User: The target is bacterial large ribosomal subunit protein bL17.

Target sequence: MRHQKHKYRIGNGPAHRVSLMKNLAIEVIDHGKIKTTVTKCKAIKPYVEKLITIAKEDTVANRRLAFKKLNNKEAVQKLFTDVAPKFKDRNGGYTRIMKMADARVGDNAPMAYIALVD

Starting antibody Fv: VH: QVQLVQSGGEVKKPGASVKVSCKASGYKDKGGRISWVRQAPGQGLEWMGWIYVHNGNTKYAQKVQGRVSMTIDTHTSTANMELRSLRSDDTAVYYCAKEIFRYMSPPGGQRRFVWGQGTTVTVSS VL: DVVMTQSPLSLPVTLGQPASISCRSSQSLQNSLGHNYLSWFQQRPGQSPRRLIYKGSNRDSGVPDRFSGSGSGTDFTLKISRVEAEDVGVYYCMQSRLTSFTFGGGTKVEIK

The two are predicted to dock like this:
Amino acid sequence: MRHQKHKYRIGNGPAHRVSLMKNLAIEVIDHGKIKTTVTKCKAIKPYVEKLITIAKEDTVANRRLAFKKLNNKEAVQKLFTDVAPKFKDRNGGYTRIMKMADARVGDNAPMAYIALVD
Amino acid sequence: QVQLVQSGGEVKKPGASVKVSCKASGYKDKGGRISWVRQAPGQGLEWMGWIYVHNGNTKYAQKVQGRVSMTIDTHTSTANMELRSLRSDDTAVYYCAKEIFRYMSPPGGQRRFVWGQGTTVTVSS
Amino acid sequence: DVVMTQSPLSLPVTLGQPASISCRSSQSLQNSLGHNYLSWFQQRPGQSPRRLIYKGSNRDSGVPDRFSGSGSGTDFTLKISRVEAEDVGVYYCMQSRLTSFTFGGGTKVEIK
């Protein structure tokens, strides 16, 4: 296989970025926090917070909307049953980014974690 | 900190019903599940069911299906489990339990599984 | 339902020595993200149970690091690196991969 090249595959830049965003959001929902680059933390923060806002009302329509954004049945379940109910009385600000002193080996990218707030 | 406090022990006759309550204190969590687990004398743990806090949806163990009802009153943070048509083999200690999850305090977060103190139900003729 | 089989049923141990408890499930407890939905609980004599391990290998908050969980899929192990007197009790595994949860039969740990 060779292929066919980077030019090309179905995984072009925007599609790959959306898939990576889904996976990172799933990790935040499932574990409550993730460690990644500062840039990725900043990108997923509004994505996760929108999902939490959607999930504050548990309806079939909202579950379908969350599934379109996550494409992961188990993550949608946890979002609606465990995560969003904790924020019922809060209006926004569901996550916090905490920068780390360490940089990633190799490319020296600044690192952070993003976590759901208590 | 967070505690699950259960109602007191009861002695019942076969055919009666029992209602065990479980009140959360120190934390009002609107998410997750409350599980009910029982333990007959000298026996292992037996899962009875769970109830989602946010919508009241339940799942019951097949052995007690049809005889058990689980409810939650979110205003009082109290879960109730009712077991009907009691038999002598329902004699057990009944526990409620819930996972508590804190993300940022302390740093790195906290995850604990909190159990009530148990409620002894004795079914005898 | 998932059948959970623990071994041994009884485990006499010597203080300060390691101990190991096995749990096997009739089907895989691993989800599509690689998480193993297996918990370990300790019940000391006369007390409510206490969770030690969740998702196969993660310690609950406040659980001493002498307790560790390992394994995946269908085979799981709880280890105590150095047994202390307070570790006497019955240990249970539990699966939560399905909506109907299942406990193992228990392993009684007692000091020789």
């Amino acid at each position: 296989m060779r292929h066919q090249k980077h030019k090309y595959r179905i995984g072009n830049g925007p599609a790959h970025r959306v898939s990576l965003m889904k996976n990172l959001a799933i990790e935040v929902i499932d574990h409550g926090k993730i460690k990644t680059t500062v840039t990725k933390c900043k990108a997923i923060k509004p994505y996760v917070e929108k999902l939490i806002t959607i999930a504050k009302e548990d309806t079939v329509a909202n579950r379908r909307l969350a599934f379109k954004k996550l494409n992961n049945k188990e993550a949608v379940q946890k979002l609606f049953t465990d995560v969003a109910p904790k924020f019922k009385d809060r209006n926004g600000g569901y996550t916090r980014i905490m920068k780390m002193a360490d940089a990633r080996v190799g490319d020296n990218a600044p690192m952070a974690y993003i976590a759901l707030v208590d | 900190q967070v505690q699950l406090v259960q109602s007191g022990g009861e002695v019942k006759k076969p055919g009666a019903s029992v209602k065990v309550s479980c009140k959360a204190s120190g934390y009002k969590d609107k998410g997750g599940r409350i599980s009910w687990v029982r333990q007959a004398p000298g026996q292992g743990l037996e899962w009875m069911g769970w109830i989602y806090v946010h919508n009241g949806n339940t799942k019951y163990a097949q052995k007690v299906q049809g005889r058990v009802s689980m409810t939650i009153d979110t205003h009082t943070s109290t879960a109730n489990m009712e077991l009907r048509s009691l038999r002598s083999d329902d004699t057990a200690v009944y526990y409620c339990a819930k996972e508590i999850f804190r993300y940022m305090s302390p740093p790195g977060g906290q995850r604990r599984f909190v159990w009530g103190q148990g409620t002894t139900v004795t079914v005898s003729s | 339902d998932v059948v959970m089989t623990q071994s041994p049923l009884s485990l006499p141990v010597t203080l300060g020595q390691p101990a190991s408890i096995s749990c096997r499930s009739s089907q895989s407890l691993q989800n599509s993200l690689g998480h193993n939905y297996l918990s370990w609980f300790q019940q000391r004599p006369g007390q409510s149970p206490r969770r030690l391990i969740y998702k196969g290998s993660n310690r609950d908050s406040g659980v001493p690091d002498r307790f560790s969980g390992s394994g995946s899929g269908t085979d799981f192990t709880l280890k105590i690196s150095r047994v202390e007197a307070e570790d006497v009790g019955v240990y249970y595994c539990m699966q939560s991969r399905l909506t109907s949860f299942t406990f193992g039969g228990g392993t009684k740990v007692e000091i020789k």

Expert: Every structure and effect discussed here is predicted, and none comes from measurement.

User: The first design is H:K30S/H:G32M/L:L33D, with each chain numbered sequentially, H: and L: marking the heavy and light chains, and target residues unprefixed. H:K30 forms a salt bridge with D89, H:G32 makes a backbone-to-backbone hydrogen bond with T81, and L:L33 rests against I26. What happens?

Expert: Predicted binding is greatly reduced, and the start remains the running best. The antibody cannot be placed reliably. Crowding near T81 or a charge beside hydrophobic I26 could be responsible, but no substitution is isolated.

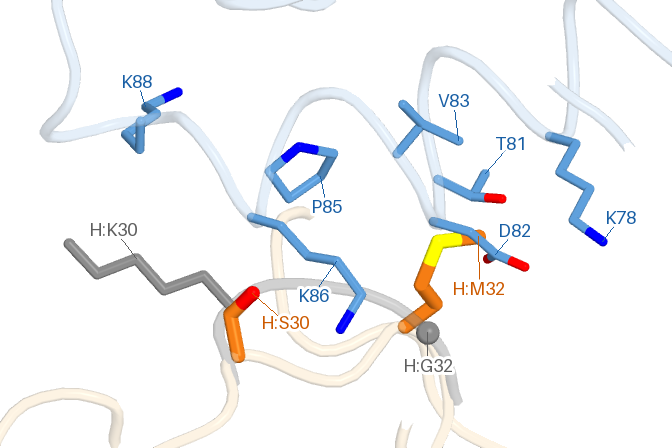
H:G32M/H:K30S is overlaid on the earlier pose near T81, P85 and K86, with old side chains gray, new ones orange and target residues blue. These views use one predicted model apiece and draw its polar contacts as dashes; only those that persist from model to model count as bonds in the text.

User: What about H:G31L? This CDR-H1 glycine only grazes T81, D82 and P85.

Expert: It scores below the running best. Leucine lies against P85 and K86, and contacts appear from H:M104 to D118 and L:S32 to N72. However, the salt bridges from H:D29 to K86 and H:K30 to D89 disappear, as does the H:G32 bond to T81. The bulky side chain probably displaces its own loop.

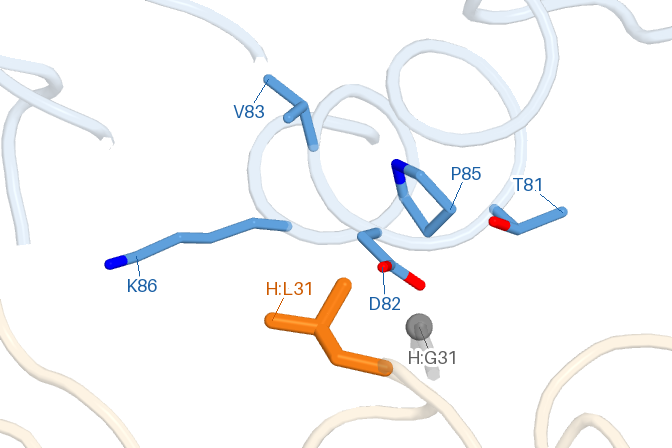
H:G31L is shown with T81, D82, P85 and K86.

User: And H:K30F alone, replacing the lysine paired with D89?

Expert: It is strongly disfavored by the calculation, which finds no dependable binding arrangement. A large aromatic ring may fit poorly beside charged K88 and D89.

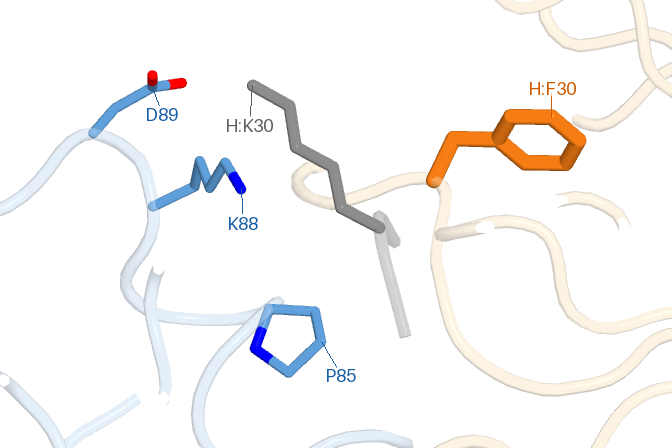
H:K30F is overlaid on the earlier pose beside P85, K88 and D89.

User: In CDR-L1, how does L:L33R fare, where leucine contacts I26?

Expert: Predicted binding is improved, and this becomes the running best. Arginine keeps the I26 contact, so the contacts alone do not explain the gain. Its charge may suit nearby E27 and D30 in this version of the loop.

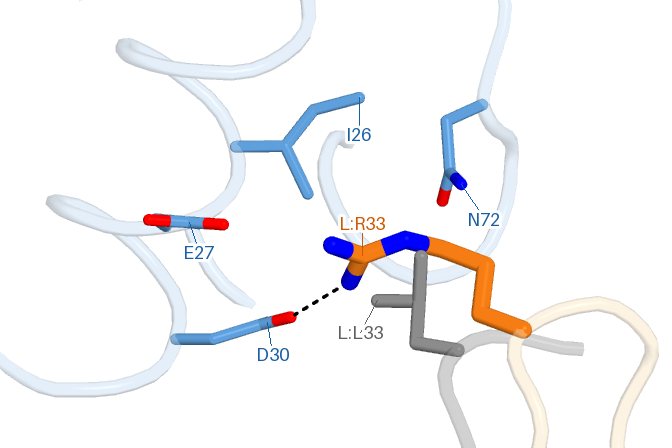
L:L33R is shown with I26, E27, D30 and N72.

User: Next is H:K30N/H:G31A/H:F101S. H:K30 touches P85 and pairs with D89, while H:G31 skims T81, D82 and P85. In CDR-H3, H:F101 lies against target H31 and has a backbone hydrogen bond to K86.

Expert: This scores above the running best, and all three substitutions are carried forward. H:N30 keeps P85 without the salt bridge, H:A31 nestles against D82 and K86, and H:S101 only brushes K86. Hydrogen bonds form from H:H54 to the F80 backbone and from H:N55 to D58. H:Y103 picks up target H31, while L:N31 loses its packing against E74. Alanine may fill a space too small for leucine, though its contribution is not isolated.

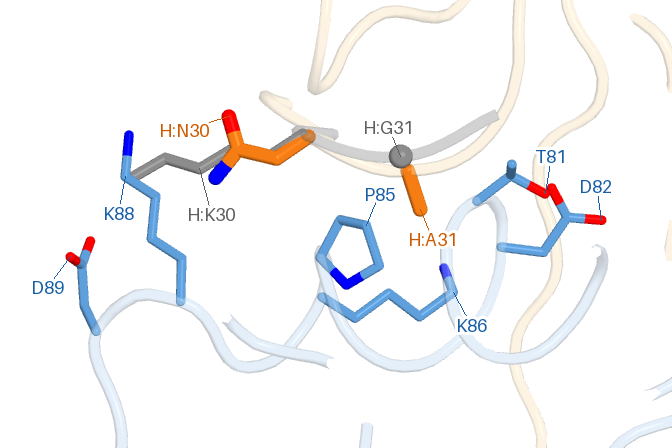
H:G31A/H:K30N is shown with D82, P85, K86 and D89.

User: What of H:N30L/H:G108Q/L:R33F? H:N30 contacts P85, H:G108 is marginally near K33, and L:R33 now has a salt bridge to E27 alongside its I26 contact.

Expert: The combination is expected to hurt badly, and no trustworthy complex emerges. Phenylalanine cannot pair with E27, and glutamine may strain a loop shaped around glycine, but the cause is unresolved.

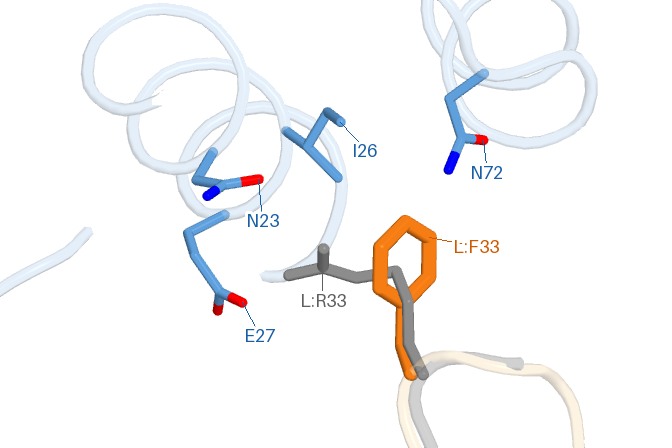
L:R33F is overlaid on the earlier pose near N23, I26, E27 and N72.

User: Consider H:Y52G/H:M104I/H:G108R. In CDR-H2, H:Y52 hydrogen-bonds to Q77 and leans on T81. H:M104 contacts R96, M98, L116 and V117, with a backbone hydrogen bond to D118. H:G108 grazes K33.

Expert: It scores far below the running best. H:G52 and H:R108 find no stable partner, and H:I104 scarcely reaches R96 and A115. H:Y103 and H:S105 lose their backbone bonds to D118, and H:Y103 leaves target H31. Branched isoleucine may fit against the target's strands less well than flexible methionine, although losing the tyrosine could also matter.

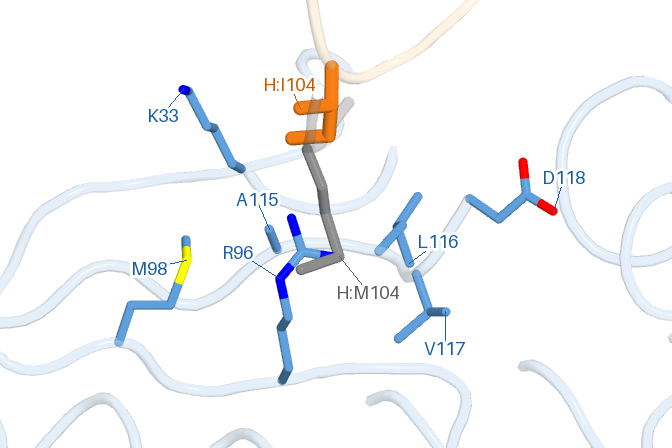
H:M104I is shown with R96, M98, A115, L116, V117 and D118.

User: What does H:Y103F do? The tyrosine contacts target H31, G32, K86 and L116, and has a backbone hydrogen bond to D118.

Expert: Predicted binding is essentially unchanged, so the running best keeps tyrosine. Phenylalanine sits among V83, K86, F87 and L116 and preserves the D118 bond. H:M104 trades R96 for A115, and L:N31 regains packing against E74. The hydroxyl appears dispensable, perhaps because the ring finds hydrophobic partners without it.

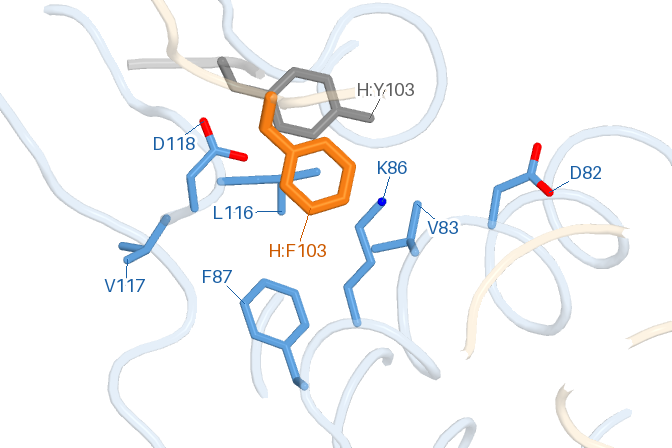
H:Y103F is shown with V83, K86, F87, L116 and D118.

User: And H:Y103F/L:N31S/L:R33L? H:Y103 has those same tyrosine contacts, L:N31 hydrogen-bonds to E74, and L:R33 touches I26 and pairs with E27.

Expert: This design is favored by the calculation and becomes the running best. H:F103 contacts V83, K86, F87, L116 and D118, keeping its backbone bond. L:S31 retains the bond to E74, while L:L33 lies against I26, D30 and E74 and adds a backbone bond to E74. L:S32 and L:Y37 also gain hydrogen bonds to that glutamate. The L:R97 salt bridge to E74 and the H:M104 contact with R96 are lost, but so is the like-charge approach of H:R111 to K78.

Since H:Y103F alone is neutral, the gain probably involves the light-chain pair. The smaller serine may let CDR-L1 settle around E74, making leucine suitable where arginine earlier scores above it.

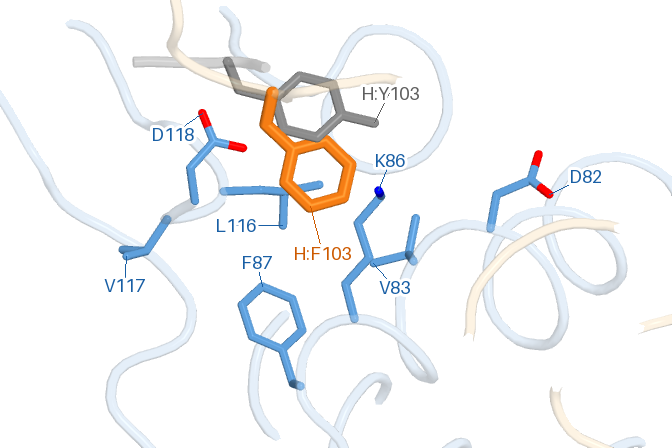
H:Y103F is shown in this combination with V83, K86, F87, L116 and D118.

User: How about L:L33Y/L:H35F/L:Y37N? L:L33 contacts I26, D30 and E74, L:H35 hydrogen-bonds to D30 and K78, and L:Y37 to E74 and K78.

Expert: Predicted binding is sharply reduced, with no credible placement of the antibody. Phenylalanine lacks histidine's hydrogen-bonding atoms and asparagine lacks tyrosine's reach, so the polar network plausibly breaks. Added bulk at L:Y33 may contribute.

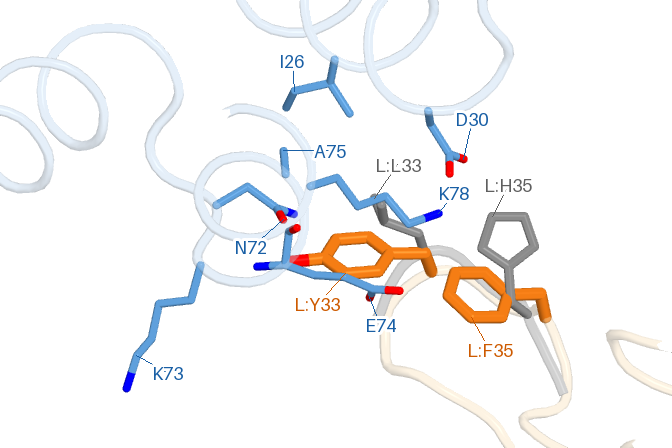
L:L33Y/L:H35F is overlaid on the earlier pose near I26, D30, E74 and K78.

User: What follows from H:Y52I/H:R102K/L:S31G? H:Y52 engages Q77 and T81, H:R102 rests against D118, and L:S31 hydrogen-bonds to E74.

Expert: It scores about level with the running best and is not kept. H:I52, H:K102 and L:G31 make only glancing contact with T81, D118 and E74, respectively. L:S32 and L:L33 gain N72, but H:H54 loses T81, L:L33 loses its backbone bond to E74, and H:R111 nears K78 again. The replaced side chains may contribute little, or the N72 contacts may compensate.

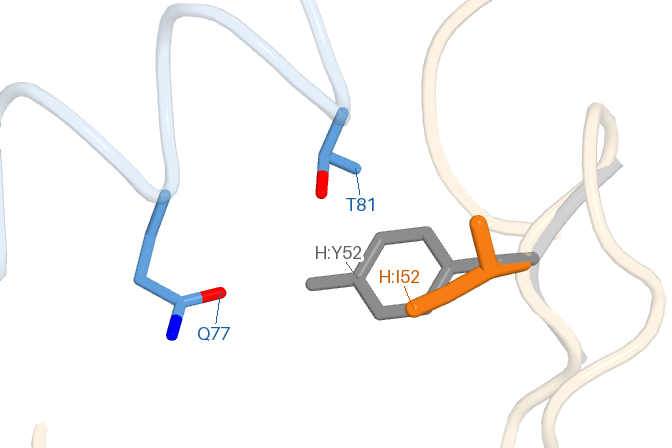
H:Y52I is shown with Q77 and T81.

User: What about H:F103H, changing the ring that sits among V83, K86, F87, L116 and D118?

Expert: It is expected to hurt greatly. The antibody shifts, and histidine holds no lasting contact with the target. Since tyrosine and phenylalanine are both accommodated, this largely hydrophobic site probably needs a larger, less polar ring than histidine's.

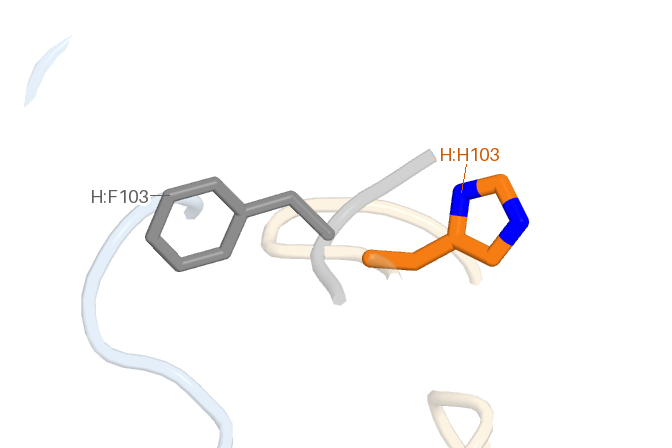
H:F103H is shown with the old binder overlaid on the new pose and no target residue within drawing range.

User: Next is H:A31L/H:M104K/L:S31H. H:A31 touches D82 and K86, H:M104 touches M98, V117 and D118, and L:S31 bonds to E74.

Expert: The calculation strongly disfavors it and leaves the binding arrangement uncertain. H:L31 is already unfavorable in an earlier background, lysine brings charge toward hydrophobic M98 and V117, and histidine may crowd E74. Any of these could contribute.

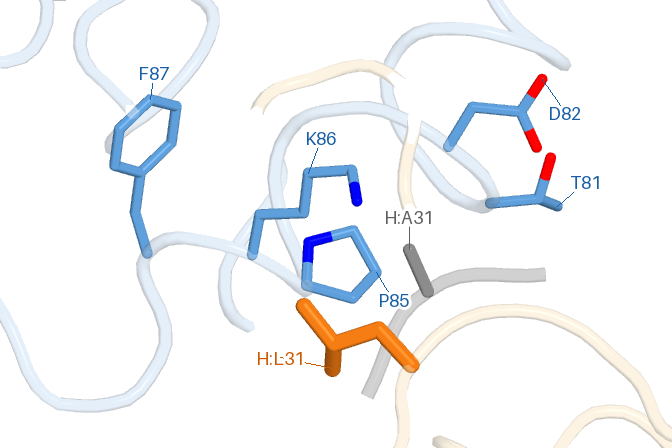
H:A31L is overlaid on the earlier pose near T81, D82, P85 and K86.

User: And H:G32Y/H:S101Q/H:F103W? The old residues have backbone hydrogen bonds to T81, K86 and D118, respectively, and H:F103 fills the site by V83, F87 and L116.

Expert: This scores far below the running best, without a reliable complex to inspect. Every substitution adds bulk where the backbone approaches the target, so crowding is plausible, but tryptophan cannot be blamed alone.

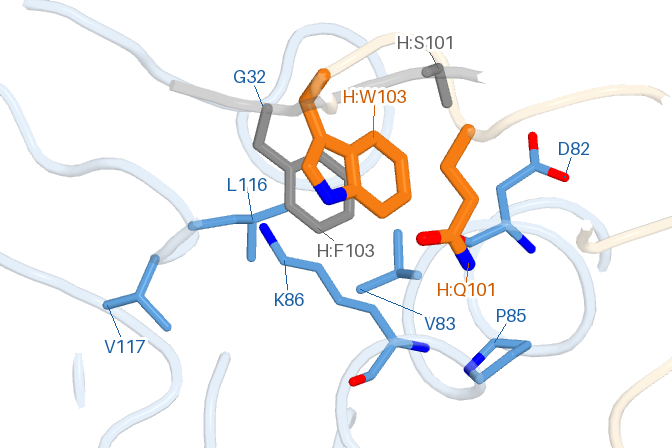
H:F103W/H:S101Q is shown with target G32, V83, K86 and L116.

User: How does L:S31P/L:L33M/L:K55R fare? L:S31 bonds to E74, L:L33 contacts I26, D30 and E74, and L:K55 in CDR-L2 sits near the like-charged K78.

Expert: Predicted binding is much reduced. L:R55 gains a salt bridge to D30 while staying near K78, but L:P31 hardly reaches E74, L:M33 has no consistent contact, and L:S32 loses its backbone bond to E74. H:F103 exchanges K86 and F87 for target H31 and G32, and H:M104 regains R96. Proline, which restricts the backbone and cannot donate a hydrogen bond, may distort CDR-L1, though it is not tested alone.

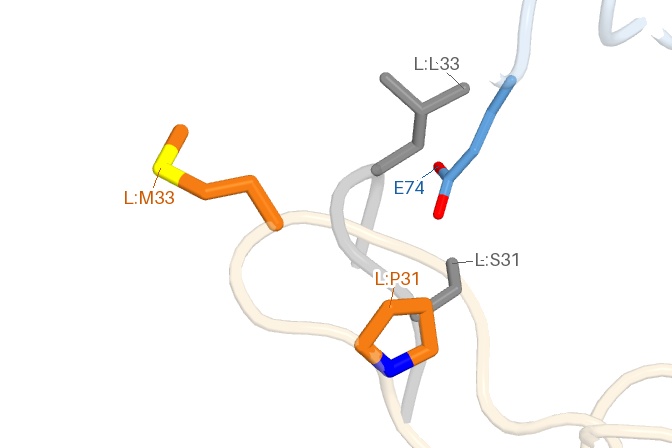
L:L33M/L:S31P is shown near E74, with the old binder overlaid on the new pose.

User: What about H:N30L/H:S105I/L:H35S? H:N30 contacts P85, H:S105 brushes D118, and L:H35 lies against D30 and hydrogen-bonds to both D30 and K78.

Expert: It is expected to hurt, and the running best stands. H:L30 contacts P85 and K88, H:I105 just grazes K33 and D118, and L:S35 keeps only the D30 hydrogen bond. H:H54 loses its packing against D58, and H:N55 its bond to it. H:F103 moves from K86 toward target H31 and G32, and H:M104 gains R96. The losses at K78 and D58 may outweigh the added packing.

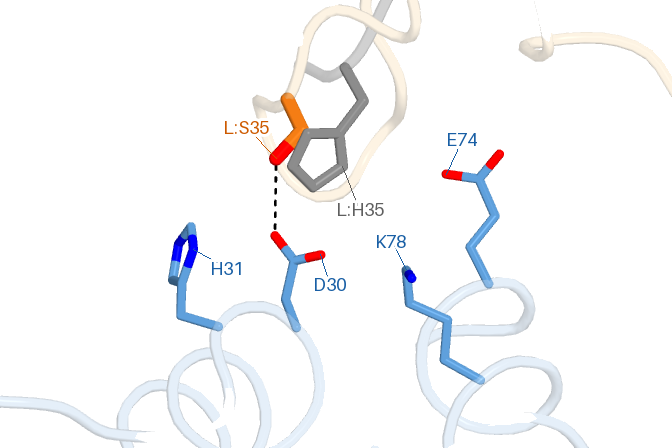
L:H35S is shown with target D30, H31, E74 and K78.

User: Which design is best overall?

Expert: It carries H:K30N/H:G31A/H:F101S/H:Y103F/L:N31S, with L:L33 back to its starting identity. Its predicted binding is greatly improved over the start, and its interface is modelled with confidence.

Its sequence: VH: QVQLVQSGGEVKKPGASVKVSCKASGYKDNAGRISWVRQAPGQGLEWMGWIYVHNGNTKYAQKVQGRVSMTIDTHTSTANMELRSLRSDDTAVYYCAKEISRFMSPPGGQRRFVWGQGTTVTVSS VL: DVVMTQSPLSLPVTLGQPASISCRSSQSLQSSLGHNYLSWFQQRPGQSPRRLIYKGSNRDSGVPDRFSGSGSGTDFTLKISRVEAEDVGVYYCMQSRLTSFTFGGGTKVEIK

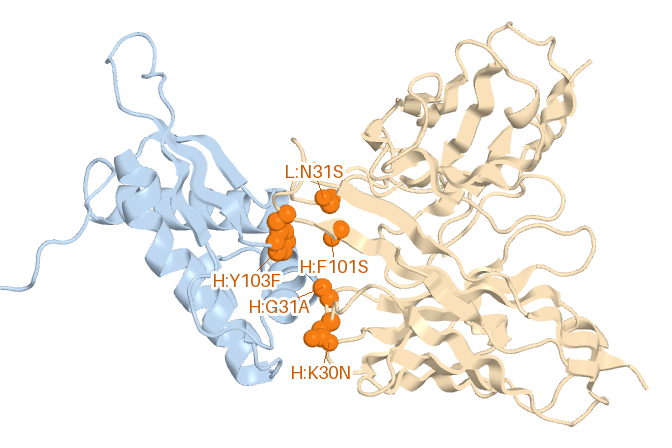
The whole final complex is shown with the target pale blue, the binder pale orange and side chains that differ from the start as orange spheres.

User: What does this target want from a binder?

Expert: The predictions favor an aromatic ring like that of H:F103 against V83, K86, F87 and L116, with tyrosine comparable and histidine strongly disfavored. Beside it, flexible, hydrophobic H:M104 covers M98 and V117, and both residues make backbone bonds to D118.

Along the helix bearing T81 and K86, they favor small residues at H:A31 and H:G32, with acidic H:D29 facing K86 and polar H:H54 and H:N55 reaching nearby D58. In CDR-L1, they favor hydrogen-bonding side chains: L:S31, L:S32 and L:Y37 around E74, and L:H35 between D30 and K78, with L:L33 covering I26.

They argue against bulky residues in CDR-H1 and against combinations that replace H:M104 or dismantle the CDR-L1 network. Many of these preferences come from grouped substitutions, so they are less certain for any single position.